# Editing a nanobody against a Flavobacterium SRPBCC domain-containing protein

Target, an SRPBCC domain-containing protein from Flavobacterium sp.: MTTVSTTIKNKTVAEVWEFFTNPKHVINWNFAGEDWHCPKAENQLEVGKSFTYRMEAKDGESGFNFTGIYTEIEPFSKINYVLADERKILITFTEIENGIEIIEKFDPENENPENLQQEGWQMILNNLKKYIEKN

Starting nanobody and initial reference, numbered sequentially along the chain: EVQLVESGGGLVQAGESLRLSCAASGSILSIYDVGWYRQPPGKQREGVAAIGPTGITWYAESVKGRFAISKANAKNTVYLQMNSLRPEDTAVYYCKVWRFSISYWGQGTQVTVSS

Predicted starting complex, target first:
């Protein structure tokens, strides 16, 4: 599995969880790079239910839906889900001295280089950090 | 729609060099990952080299130190410099751009390395 992580300063785990899971917030951070945006998000945060986040390039040329099905949820602590191709994503939220650590572990797909996949996932986490810390 | 056109393929002898080019439609090289893939005769397509929008690179182990990927964003062009070519580098070379589940392919250019 490939790992990305970030730390959120001056927020409680309940606040970070709300920013991470509520679609009204997700549309503000769930994109990889400044030339992308997330115009629509839906999330049924229950095991066996799904989320769908729309990602679009700002140039209007490309877009796709990112969809997962939840396999495990521990409120304020853990979210696990699978993609349509059964790749797993494991997310943990941990209280630390000066905030919240978010760790995401994911199964890389085999077609494209892993380090470039890691960069894309890390960019999204970086957007999340920026968004949370300004709100 | 992203369009990709490869050029620079050909027949060369082992030890020689070639430079492949991939012209992309629009200003896309700052948005997508881009790379070169190849399909050797009778084998599955495999990754060769890639470069991300921020300049992070990747190389297959078999080409490290011999091949170099670069891009000129102002020209919407990605390059593959192939040095010290070997007969096992013989393949159709494809340009690809991608981001997560979206990808676009060029039509390919033949590279043949004779011994």
């Amino acid at each position: 599995m490939t790992t990305v992580s970030t730390t959120i300063k001056n927020k409680t785990v309940a606040e970070v969880w709300e920013f991470f899971t509520n679609p009204k917030h997700v549309i503000n951070w769930n994109f990889a790079g400044e030339d992308w945006h997330c115009p629509k998000a839906e999330n049924q945060l229950e095991v066996g239910k799904s989320f769908t986040y729309r990602m679009e390039a700002k140039d209007g040329e490309s877009g796709f839906n990112f969809t997962g099905i939840y396999t495990e949820i521990e409120p304020f602590s853990k979210i696990n889900y699978v993609l349509a191709d059964e790749r797993k994503i494991l997310i943990t939220f941990t209280e630390i001295e000066n905030g919240i650590e978010i760790i995401e572990k994911f199964d890389p797909e085999n077609e494209n280089p892993e380090n470039l996949q890691q960069e894309g996932w890390q960019m999204i986490l970086n957007n999340l950090k920026k968004y949370i810390e300004k709100n | 729609e992203v369009q990709l056109v490869e050029s620079g393929g050909g027949l060369v002898q082992a030890g020689e060099s070639l430079r492949l080019s991939c012209a992309a439609s629009g200003s896309i090289l700052s948005i997508y990952d881009v790379g070169w893939y190849r399909q050797p005769p009778g084998k599955q397509r495999e990754g060769v080299a890639a470069i991300g929008p921020t300049g992070i690179t990747w190389y297959a182990e078999s080409v490290k130190g011999r091949f170099a990927i670069s891009k000129a964003n102002a020209k919407n062009t990605v390059y593959l410099q192939m040095n010290s070519l070997r007969p096992e580098d013989t393949a159709v070379y494809y340009c690809k751009v991608w981001r997560f589940s979206i990808s676009y392919w060029g039509q390919g250019t033949q590279v043949t390395v004779s011994s």

All structures and binding effects here are computed, not measured.

## Mutant 1

What do I56L in CDR2 and I102V in CDR3 do together?

Prediction: The pair improves binding and becomes the reference. Leu56 keeps isoleucine's contacts with the target's helical Leu116 and Glu119 and adds Asn115. The smaller Val102 stays against target Phe64 but leaves Ser62 and Gly63, while binder Ile31 reaches target Asp59. Both positions remain hydrophobic, and neither edit can be credited alone.

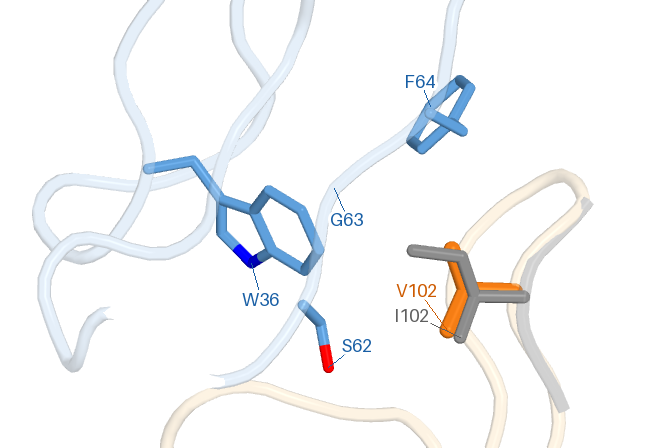
I102V near target Trp36, Ser62, Gly63 and Phe64, with the old side chain gray, the new one orange and target residues blue. Throughout, dashed lines are the polar contacts of just the one model drawn; the text counts only contacts that most of the models share.

## Mutant 2

How does the nanobody respond to W58F in CDR2 with V102Q in CDR3?

Prediction: Binding is greatly impaired. Phe58 retains tryptophan's contact with target Pro113 but loses Asn115. Gln102 still meets target Phe64, although a polar amide may suit that ring less well than valine. Elsewhere, binder Phe100 gains target Met55 and binder Ile31 loses target Asp59.

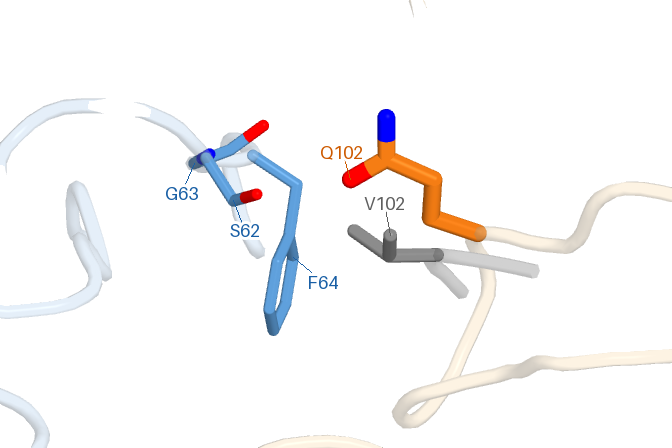
V102Q beside target Ser62, Gly63 and Phe64.

## Mutant 3

What follows from D33N in CDR1 plus F100R in CDR3?

Prediction: These edits severely impair binding, and the nanobody docks differently. Asp33 leaves target Leu116 and the like-charged Glu119; Asn33 instead meets target Phe76 and Glu95. Arg100 also lies against Glu95, abandoning the target pocket of Ala32, Phe64, Gly120, Trp121 and Ile124 that phenylalanine fills. That nonpolar pocket probably disfavors a charge, though neither edit is isolated.

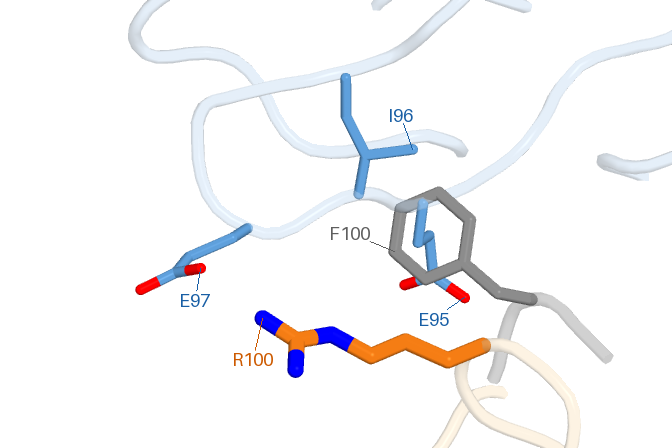
F100R near target Glu95, Ile96 and Glu97, with the old binder laid onto the new pose.

## Mutant 4

What is the effect of Y104K in CDR3?

Prediction: This edit alone strongly impairs binding. Tyr104 hydrogen-bonds to target Ser62, whereas lysine finds no lasting partner despite the acidic Glu61 in that stretch. The rigid ring probably positions its hydroxyl in a way that a flexible chain cannot imitate.

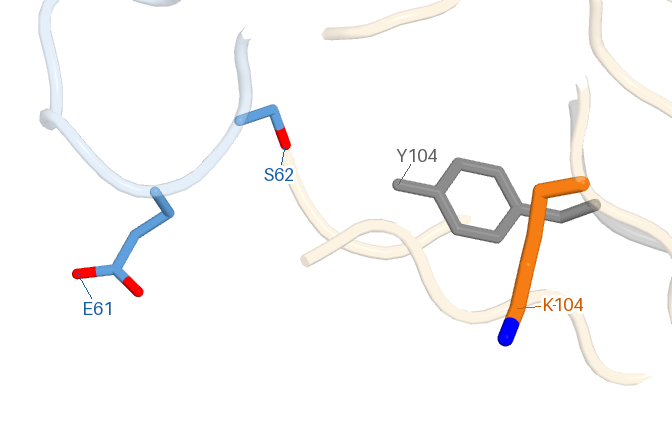
Y104K beside target Glu61 and Ser62.

## Mutant 5

How does Y32L in CDR1 fare alongside T54N in CDR2?

Prediction: The combination badly impairs binding, and no reliable docking emerges. In the reference, Tyr32 rests against target Trp36 and hydrogen-bonds to Ser62, while Thr54 hydrogen-bonds to target Glu119. Both hydroxyls are removed, but the new contacts cannot be read.

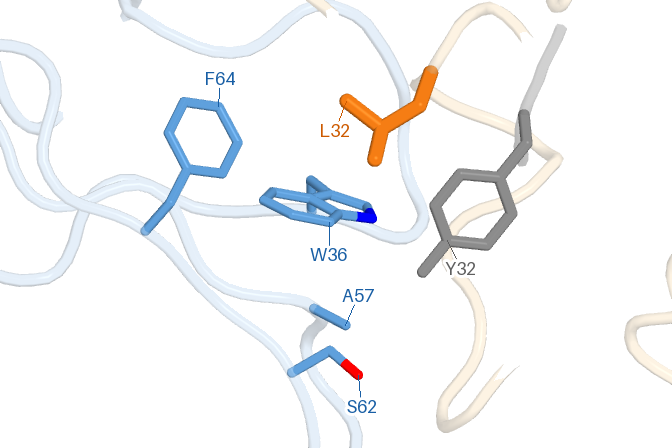
Y32L with target Trp36, Ala57, Ser62 and Phe64.

## Mutant 6

What happens with K96P in CDR3?

Prediction: Proline impairs binding sharply. Lys96 forms a salt bridge with target Glu111 and a hydrogen bond with Asn112; proline makes neither and may also distort the backbone. Binder Trp98 loses target Leu116, and new contacts, including binder Ser30 with target Asp35, apparently do not compensate.

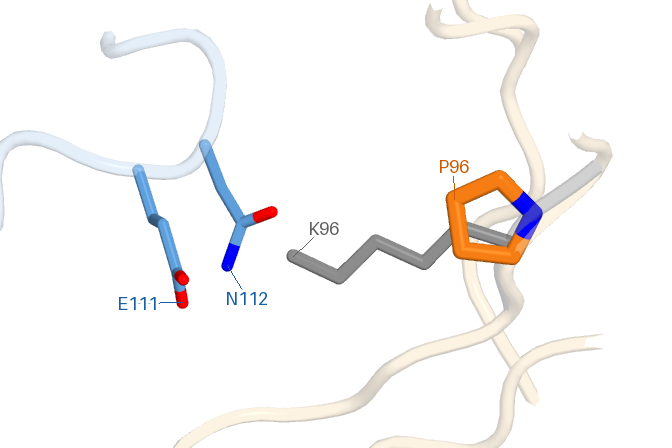
K96P opposite target Glu111 and Asn112.

## Mutant 7

What does L56H do in CDR2?

Prediction: Binding is heavily impaired. Histidine gains a hydrogen bond to target Glu119 but gives up leucine's contacts with Asn115 and Leu116. Nonpolar coverage of this helix seems to matter more than the added bond.

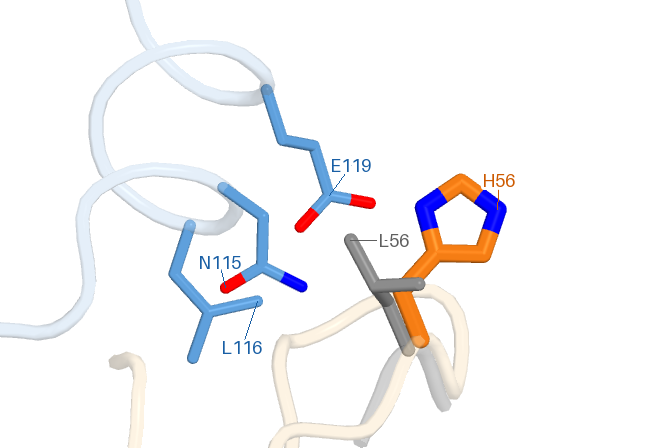
L56H beside target Asn115, Leu116 and Glu119.

## Mutant 8

How does T54N in CDR2 behave by itself?

Prediction: It impairs binding, though less than in mutant 5. Threonine lies against target Glu119 and hydrogen-bonds to it, while asparagine only grazes Glu119 and Met123. A compact hydroxyl appears to fit better than an amide, and the milder loss suggests that Y32L adds to the damage in the pair.

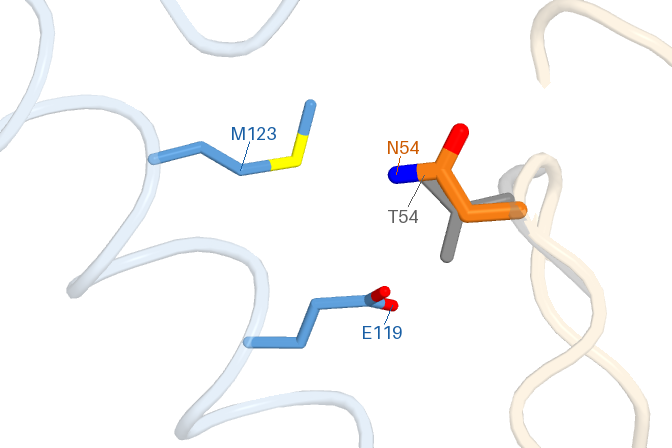
T54N near target Glu119 and Met123.

## Mutant 9

What comes of I31K in CDR1?

Prediction: Lysine improves binding, and this mutant becomes the reference. It keeps the contact with target Asp35 and the backbone hydrogen bond to Trp36, but no longer lies against that tryptophan. A simple contact with target Asp59 becomes a salt bridge, and binder Ser30 gains a hydrogen bond to Asp35. Positive charge plausibly suits these acidic loops.

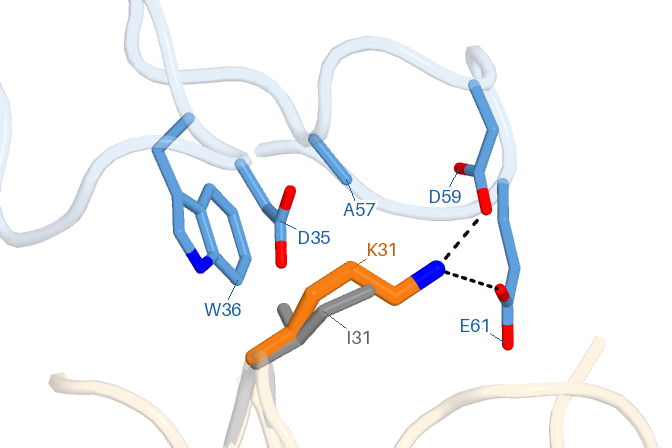
I31K among target Asp35, Trp36, Ala57, Asp59 and Glu61.

## Mutant 10

What difference does W58D make in CDR2?

Prediction: Binding is essentially unchanged, so the reference keeps tryptophan. Aspartate still touches target Pro113 but loses Asn115, suggesting that the large ring is dispensable. Phe58 loses the same contact in mutant 2, which casts suspicion on V102Q there without proving it responsible.

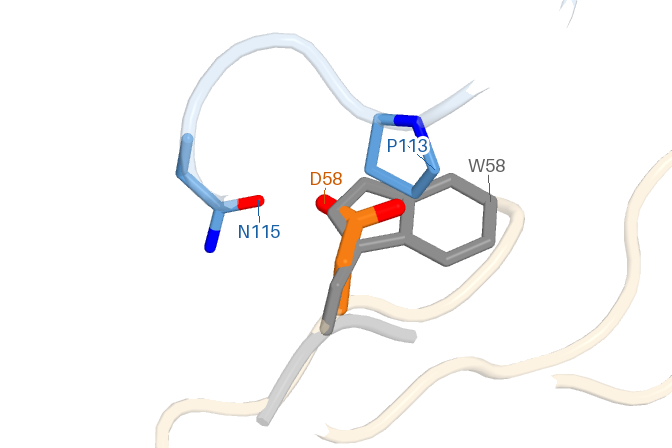
W58D beside target Pro113 and Asn115.

## Mutant 11

Where does K96N in CDR3 lead?

Prediction: The edit impairs binding. Shorter and neutral, asparagine loses the salt bridge to target Glu111 and merely brushes Asn112; binder Trp58 also loses target Asn115. Together with the proline result, this suggests that lysine's reach and charge matter.

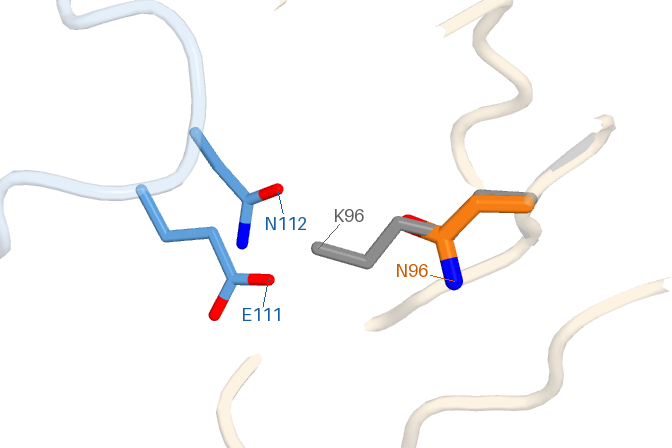
K96N opposite target Glu111 and Asn112.

## Mutant 12

What do S101R and Y104R do together in CDR3?

Prediction: They greatly impair binding. Arg101 settles against target Phe64, which serine scarcely reaches, but Arg104 loses tyrosine's hydrogen bond to target Ser62 and finds no stable replacement. This echoes Y104K, so losing tyrosine could suffice; the effect of S101R remains unknown.

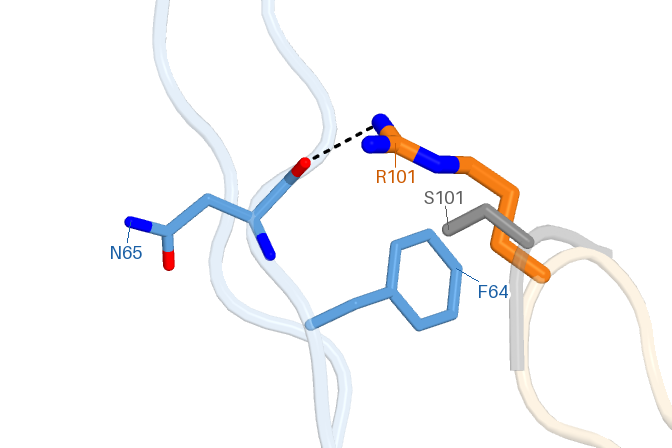
S101R near target Phe64 and Asn65.

## Mutant 13

What results from I28L in CDR1 with A50Y in CDR2?

Prediction: Binding is severely impaired, with no dependable docking. In the reference, Ile28 only skims target Glu61, and Ala50 lightly meets target Pro113 and Leu116. A bulky tyrosine might crowd the latter site, but the contacts do not establish a cause.

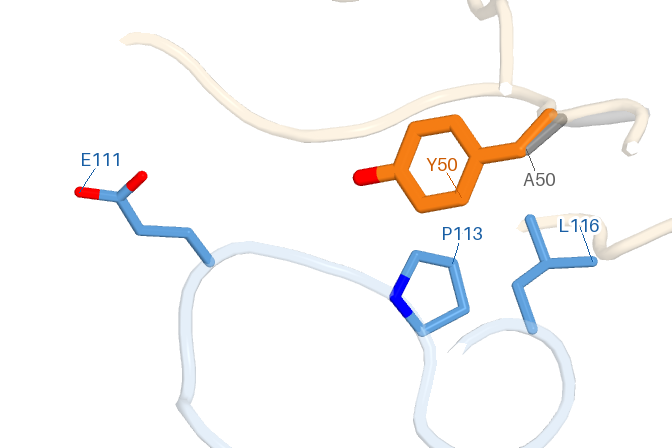
A50Y with target Glu111, Pro113 and Leu116.

## Mutant 14

How does R99H in CDR3 affect the complex?

Prediction: Histidine improves binding, making this mutant the reference. Arginine touches target Trp36 and hydrogen-bonds to the backbone of target Ala32. Histidine gives up that bond but nestles against Ala32, Trp36 and Phe64. A compact ring may suit this aromatic patch better than a long, charged chain.

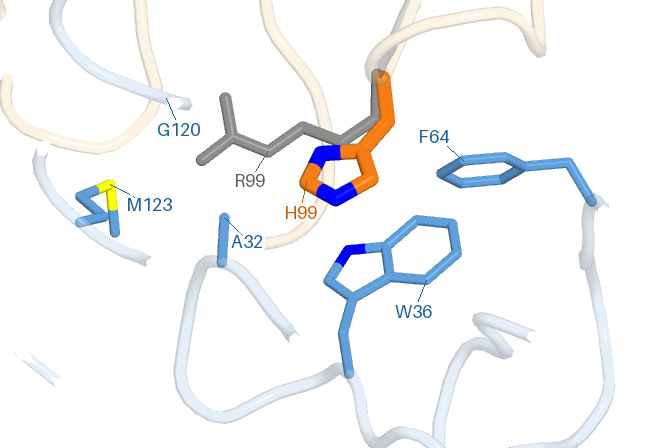
R99H among target Ala32, Trp36, Phe64, Gly120 and Met123.

## Mutant 15

What happens when L56F in CDR2 accompanies F100I in CDR3?

Prediction: The pair strongly impairs binding. Phe56 keeps target Asn115 and Leu116 but loses Glu119, against which binder Thr54 also stops resting. Ile100 keeps target Phe64 and gains Met55, yet loses Ala32, Gly120, Trp121 and Ile124. An underfilled pocket is a plausible cause, although either edit could contribute.

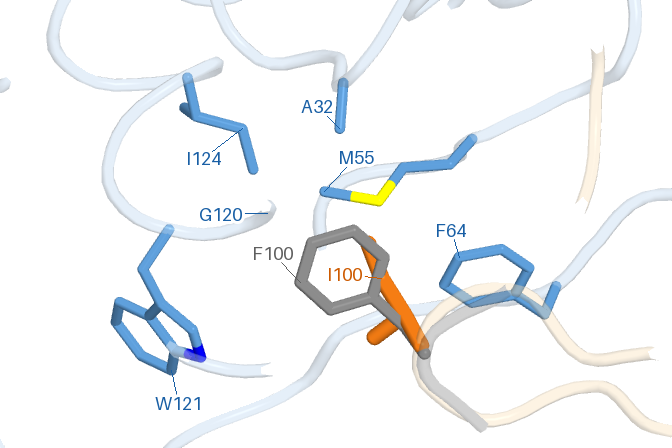
F100I with target Ala32, Met55, Phe64, Gly120, Trp121 and Ile124.

## The resulting design

Mutant 14 is the best overall. It carries I31K, I56L, R99H and I102V, and is predicted to bind far better than the starting nanobody, with a confidently modelled interface.

Its sequence: EVQLVESGGGLVQAGESLRLSCAASGSILSKYDVGWYRQPPGKQREGVAAIGPTGLTWYAESVKGRFAISKANAKNTVYLQMNSLRPEDTAVYYCKVWHFSVSYWGQGTQVTVSS

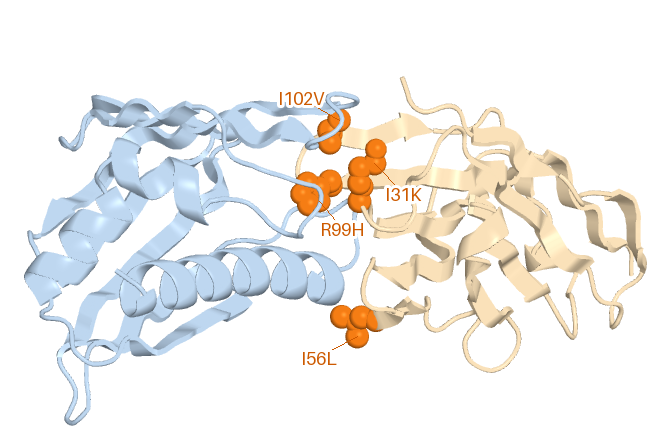
The whole final complex, with the target pale blue, the binder pale orange and side chains that differ from the start as orange spheres.

## What this target wants from a binder

The predictions favor a closely fitted core bordered by specific polar contacts. In the core, binder Phe100 fills the pocket between target Phe64 and the helix bearing Gly120, Trp121 and Ile124. Beside it, the binder's compact His99 ring meets target Trp36 and Phe64, and its small, nonpolar Val102 meets Phe64. Binder Leu56 and Trp98 cover target Leu116. Support for Phe100 and Val102 comes from paired edits, and Trp98 is untested.

Positive charge is favored where it reaches an acid: binder Lys31 pairs with target Asp59 and Glu61, and binder Lys96 with target Glu111. Well-placed hydroxyls also appear valuable, with binder Tyr32 and Tyr104 bonding to target Ser62 and binder Thr54 to target Glu119. Binder position 58, by contrast, tolerates aspartate as well as tryptophan.

On the binder, the predictions argue against histidine at 56, asparagine at 54, proline or asparagine at 96, and lysine at 104. Paired edits give less certain warnings against replacing Tyr32 or Phe100, enlarging Ala50, or placing phenylalanine at 56, glutamine at 102 or arginine at 104.